# Side-chain swaps in a minibinder against a MarR family regulator

The binder covers a largely helical surface on a MarR family transcriptional regulator from Gammaproteobacteria, where nonpolar side chains lie beside a loop and polar residues. Every structure here, and every gain, loss or tie, is a computational estimate rather than a measurement.

Target: MQESGSRLNNETSDKTVSKPQSAPNAFGNRRYLDLLIALRKIIRAIDLYSKKISKDTGLTGPQLMVLNEIQLHDSIMVKQLADNINLSPATVTSILDRLEDKSLVERQRSKSDKRRLKLHLTPTGEAILEKAPQLLQHHFIQRFEALEQWEQSQMLANVQHIATMMDAENIDASPLLDLSELPYSAK

Starting binder, 69 residues: SLEEELRELERQIRSAEEQLRELGRRIRRAVERGDEELAEDLRRKFFNGVIMLIFFILEYRRVLEELRQ

The binder's second helix lays I51, M52, I54, F55, F56 and L58 across a patch that includes target I46, P62, M65 and L87. Its first helix hydrogen-bonds to target S88 and S94. Each mutant is made from, and compared with, the best design so far, called the template. All swaps are in the binder.

## L20T and K45W

How do L20T and K45W change binding?

Prediction: They erode it. In the template, L20 grazes target N86, and K45 grazes target D83 and N86. The mutant has no reliable pose, so contacts cannot show which swap is responsible. Neither is kept.

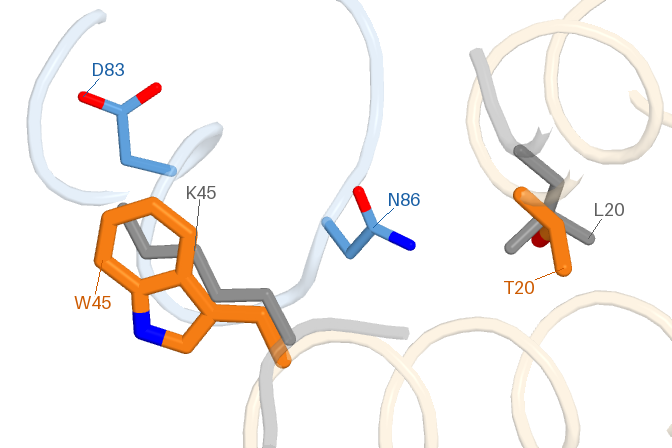
K45W and L20T near target D83 and N86, with old side chains gray, new ones orange and target residues blue. In every panel, a dashed line is a polar contact in that particular model; some don't hold up in repeat predictions, and the text doesn't count them.

## Q19M and F46N

Assume Q19M and F46N are introduced. Is binding predicted to drop?

Prediction: No, it rises. Q19 only brushes target N86 and S88, whereas the flexible, nonpolar M19 packs against target N86 and L87. F46 has no steady partner, but N46 hydrogen-bonds to target Q160. The pose shifts, and either swap could contribute. This mutant becomes the template.

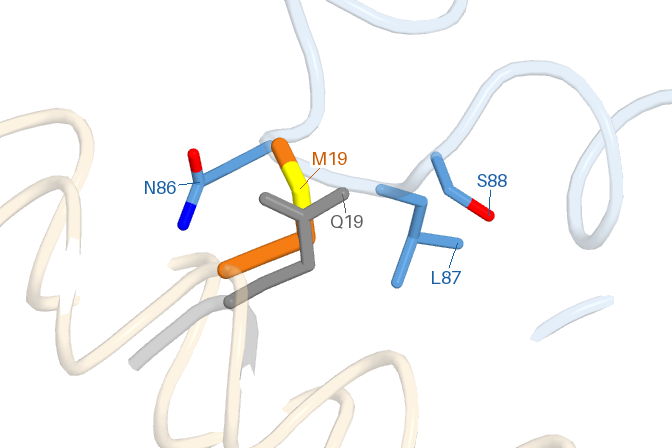
Q19M with target N86, L87 and S88.

## E10L and I27Y

Would E10L with I27Y be a gain or a loss?

Prediction: Neither. Position 10 has no steady target contact before or after, and Y27 gives up only a faint touch on target Q160. Binder N48 gains packing on target M65, to little apparent effect. The template stays.

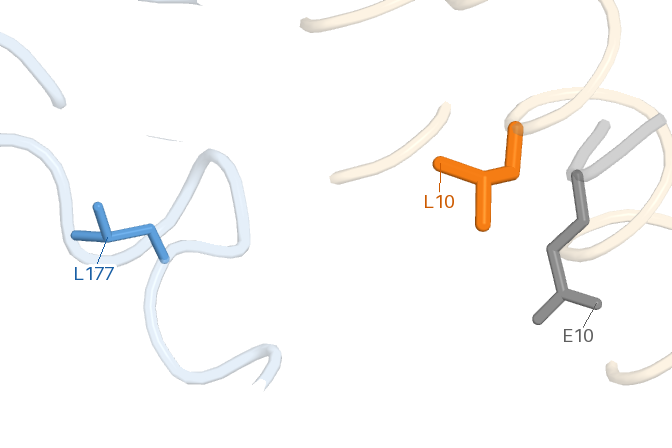
E10L with target L177.

## E40R and Y60D

If the E40R, Y60D mutant is made, does it lose grip?

Prediction: Yes, its grip loosens. E40 skims target Q149, S153 and L156, and Y60 packs on target L179; neither replacement keeps a steady contact. A short, charged aspartate is plausibly a poor substitute for a ring against leucine. The pose shifts and binder L23 gains packing on target N86, but the mutant is dropped.

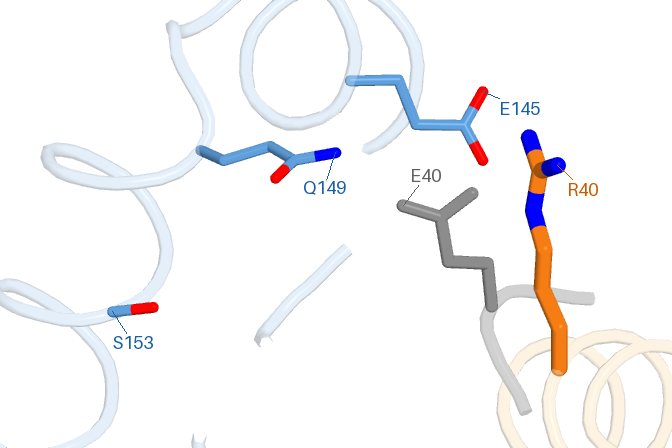
E40R with target E145, Q149 and S153.

## M52K and E65D

What do M52K and E65D do to binding?

Prediction: They erode it severely, leaving no dependable pose. M52 packs on target P62, M65 and L87, while E65 has no steady partner. Placing lysine's charge in that greasy site is the likelier cause. Both swaps are discarded.

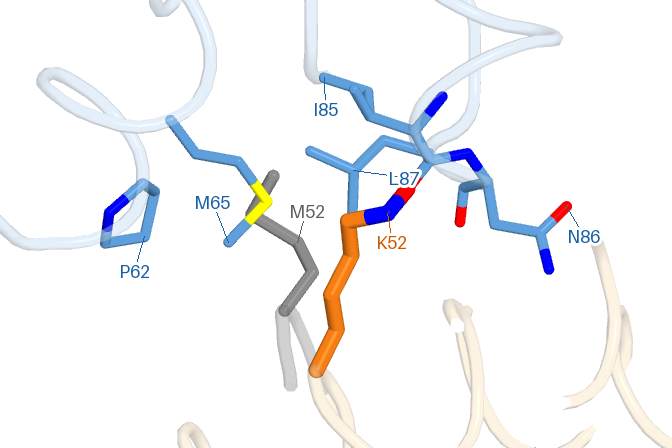
M52K with target P62, M65, I85, N86 and L87.

## L20Y and Y60N

Suppose L20Y and Y60N are introduced. Is binding expected to fall?

Prediction: Yes, steeply, and the pose becomes uncertain. L20's light touch on target N86 explains little, though the leucine may support the binder's own fold. Y60N removes the ring that packs on target L179. Both positions have now appeared in two losing pairs, without being tested alone. The template stands.

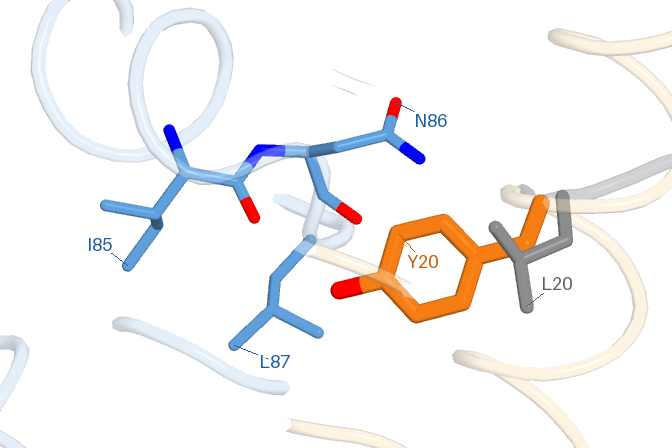
L20Y, laid onto the template's pose, with target I85, N86 and L87.

## I27V and F56P

Do I27V and F56P amount to a gain or a loss?

Prediction: A large loss, with no credible pose. I27 only grazes target Q160, but F56 packs on target P62, L87 and T91. Proline removes that ring and tends to break helices, making it the main suspect. Neither swap is kept.

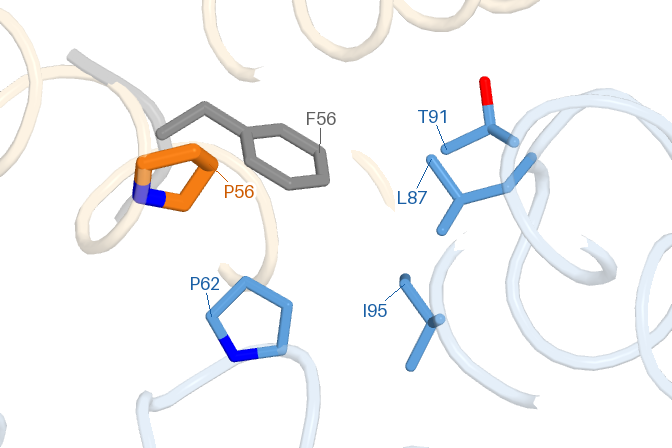
F56P, laid onto the template's pose, with target P62, L87, T91 and I95.

## E59K and L64K

Would the E59K, L64K mutant lose its hold?

Prediction: Yes, badly, and no pose is trustworthy. E59 brushes target T60 and L64 has no steady target contact, so the contacts do not explain a loss this large. The added positive charge may matter. The template is unchanged.

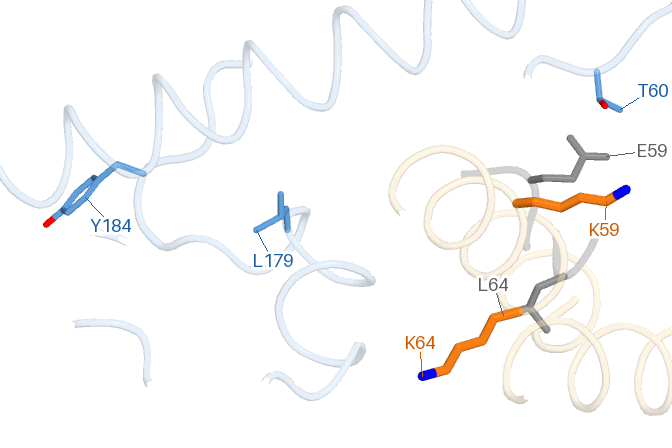
E59K and L64K with target T60, L179 and Y184.

## R61Y and R68V

Briefly, how do R61Y and R68V affect binding?

Prediction: They weaken it. Neither arginine has a steady target partner, nor does V68. Y61 packs on target L176 and hydrogen-bonds to its backbone. As the pose shifts, binder L23 gains target N86 while binder R43 loses target L156. New contacts evidently need not add up to a gain, and the mutant is set aside.

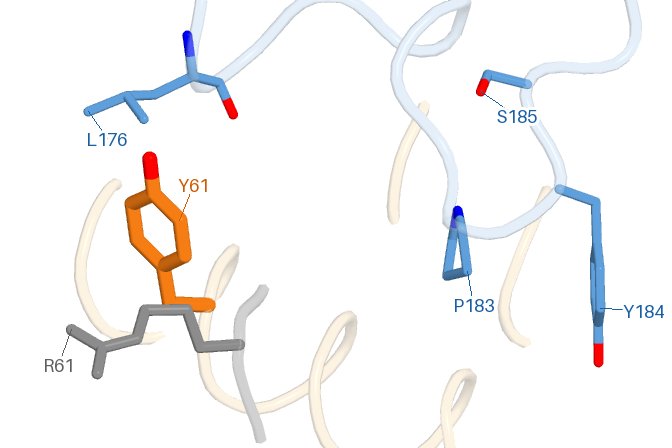
R61Y with target L176, P183, Y184 and S185.

## N46L and F47M

With N46L and F47M in place, is binding predicted to drop?

Prediction: No, it stays about level. Position 46 trades its hydrogen bond to target Q160 for packing on target L156, and M47 packs on target F140 as F47 does. The pose shifts, and binder N48 picks up target M65. Both positions seem to accept some variety. The template stays.

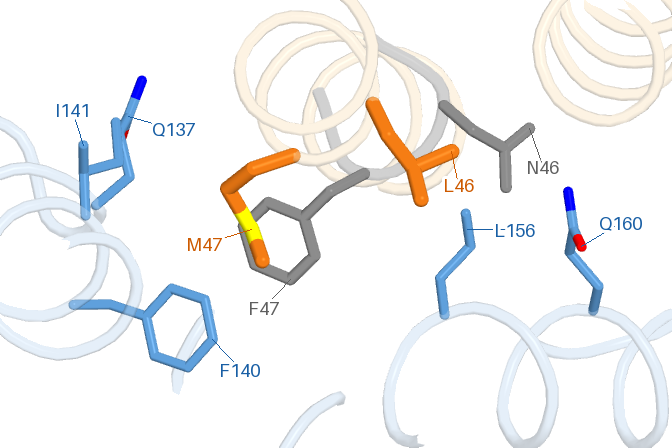
F47M and N46L with target Q137, F140, I141, L156 and Q160.

## E10A and F56Y

Is E10A with F56Y a gain or a loss?

Prediction: A heavy loss, with no reliable pose. E10 has no steady target contact and is replaced earlier without evident harm, which points toward F56Y. The site formed by target P62, L87 and T91 may have no room or partner for a hydroxyl. The mutant is dropped.

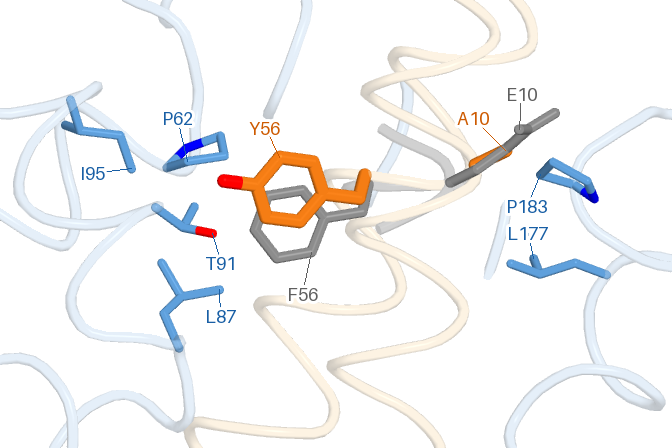
F56Y and E10A with target P62, L87, T91, I95, L177 and P183.

## I54W and F55I

If I54W and F55I are made, does the grip slacken?

Prediction: Yes, greatly, and the pose is left in doubt. I54 packs on target I46, while F55 spreads over target I46, Y49, S50, G61, P62 and M65. Tryptophan may crowd the first site, and isoleucine may lack the reach to fill the second. Neither is kept.

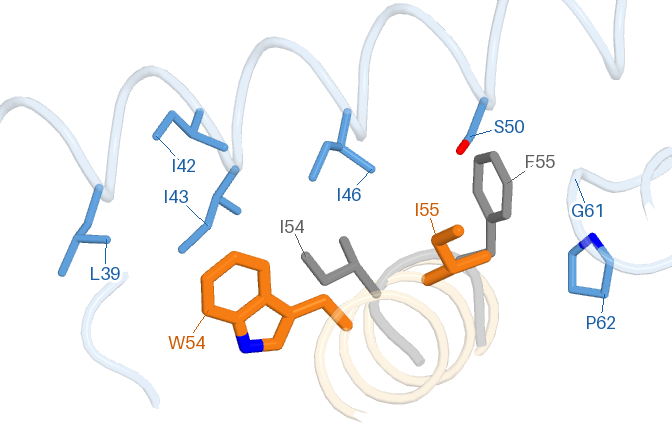
F55I and I54W with target L39, I42, I43, I46, S50, G61 and P62.

## E8W and R21M

How do E8W and R21M change binding?

Prediction: They leave it much as it is. W8 still hydrogen-bonds to target S94 and adds packing on target S94 and I95; position 21 has no steady contact either way. In the shifted pose, binder Q12, L23 and K45 gain contacts, but binder S15 loses its hydrogen bond to target S88. These changes may offset one another. The template stays.

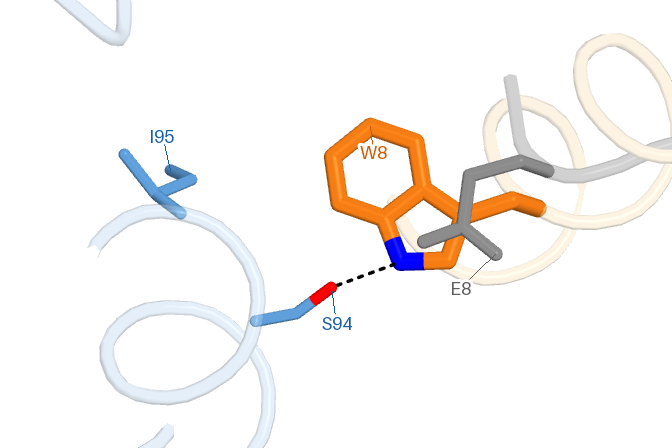
E8W with target S94 and I95.

## M52A and F56V

Assume M52A and F56V are introduced. Is binding expected to decline?

Prediction: Yes, sharply. A52 still packs on target M65 and L87 but lets go of P62. V56 only grazes target P62, losing F56's packing on target L87 and T91. The pose shifts, and binder E8 loses its hydrogen bond to target S94. Together, the smaller side chains probably leave the patch underfilled. The pair is discarded.

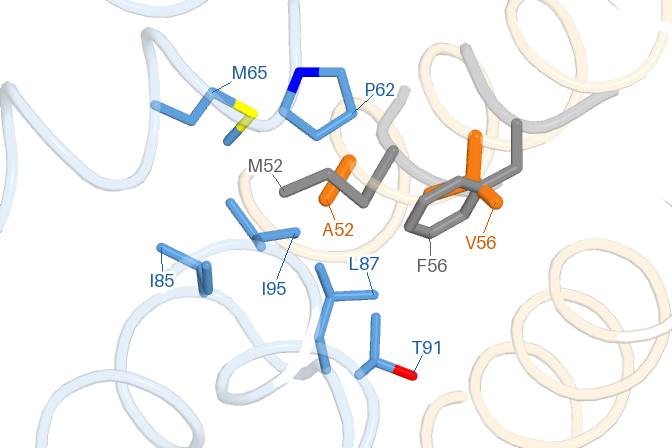
M52A and F56V with target P62, M65, I85, L87, T91 and I95.

## S15T and I57W

Would S15T with I57W be a gain or a loss?

Prediction: A loss. S15 hydrogen-bonds to target S88, which T15 merely brushes despite keeping a hydroxyl. The bulky W57 only trades a faint touch on target L176 for one on L177. The pose shifts and binder L23 gains target N86, but the lost hydrogen bond may matter more. The template stands.

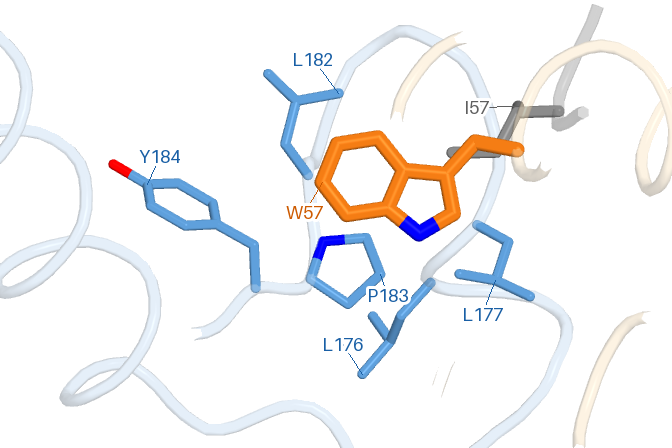
I57W with target L176, L177, L182, P183 and Y184.

## L23M and F55Y

Does the L23M, F55Y mutant lose grip?

Prediction: No, its grip tightens greatly. M23 packs on target N86, which L23 only grazes. Y55 keeps an aromatic ring on target S50, G61, P62 and M65, though it loses I46 and Y49.

The pose shifts, and binder R43 loses target L156. However, binder R26 forms a salt bridge with target D83, and binder N48 packs on target I85 and hydrogen-bonds to the backbone of target N84. Closer engagement of this stretch may explain the gain, though neither swap can claim it alone. This mutant becomes the template.

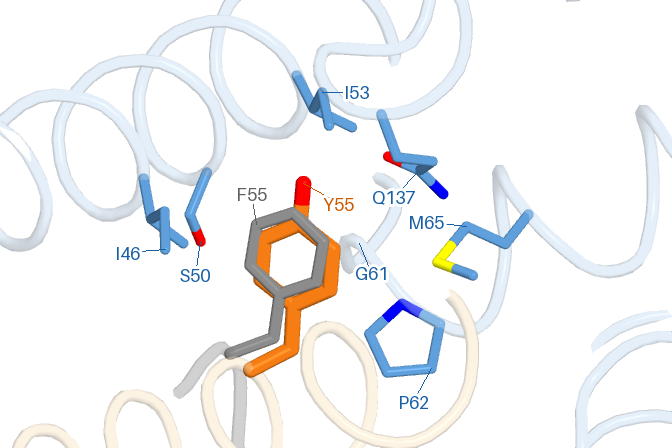
F55Y with target I46, S50, I53, G61, P62, M65 and Q137.

## M52A and R62D

In short, what do M52A and R62D do to binding?

Prediction: They boost it. A52 keeps target M65 and L87 while releasing P62 and I85. R62 has no steady partner, whereas the oppositely charged D62 forms a salt bridge with target K51.

In the shifted pose, binder G49 makes a backbone-to-backbone hydrogen bond with target I85, perhaps because alanine allows a closer approach. Binder R61 pairs with target D47, though it also nears the like-charged target K51, and binder S15 loses a hydrogen bond to target T91. Since M52A appears in both a loss and a gain, the earlier loss may owe more to F56V, although the templates differ. Both swaps are kept.

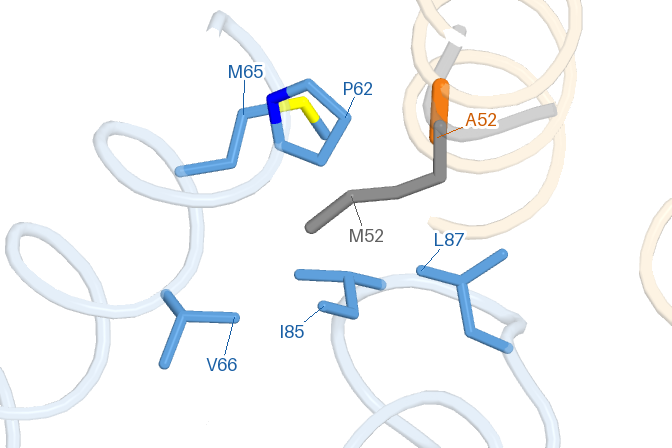
M52A with target P62, M65, V66, I85 and L87.

## The resulting design

The best design overall carries Q19M, L23M, F46N, M52A, F55Y and R62D. Its modelled interface is confident, and it is predicted to bind far better than the start.

Final binder: SLEEELRELERQIRSAEEMLREMGRRIRRAVERGDEELAEDLRRKNFNGVIALIYFILEYRDVLEELRQ

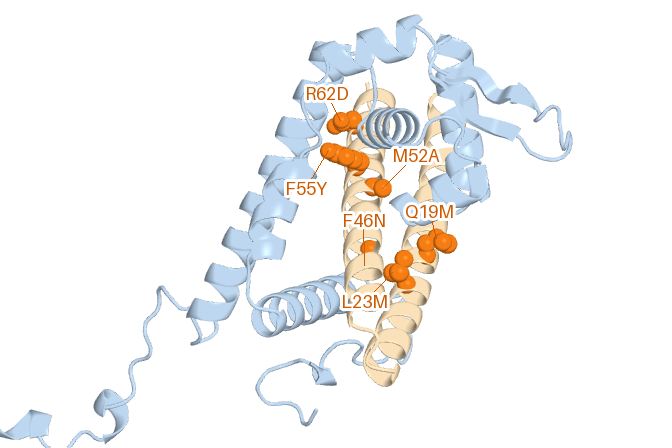
The final complex, with the target pale blue, the binder pale orange and side chains that differ from the start as orange spheres.

## What this target wants

The predictions favor aromatic rings at binder positions 55 and 56, over target P62 and its neighbors. Tyrosine suits 55, while 56 appears to need phenylalanine: every mutant replacing it fares far worse. Position 52 takes an uncharged methionine or alanine against target M65 and L87. Nonpolar I54 and L58 cover target I46, and F47 rests on target F140.

Along target D83 to S88, they favor methionines at binder 19 and 23, hydrogen bonds from binder S15, N48 and the G49 backbone, and positive R26 and K45 facing target D83. Complementary charges continue around the rim, with binder D62 opposite target K51 and binder R21, R44 and R61 opposite target D172, E145 and D47.

The predictions argue against lysine at binder 52, replacing F56, and combining a bulkier 54 with a smaller 55. They also suggest caution at binder L20, Y60 and the E59, L64 pair. Because every swap comes with a partner, these single-position preferences remain inferences.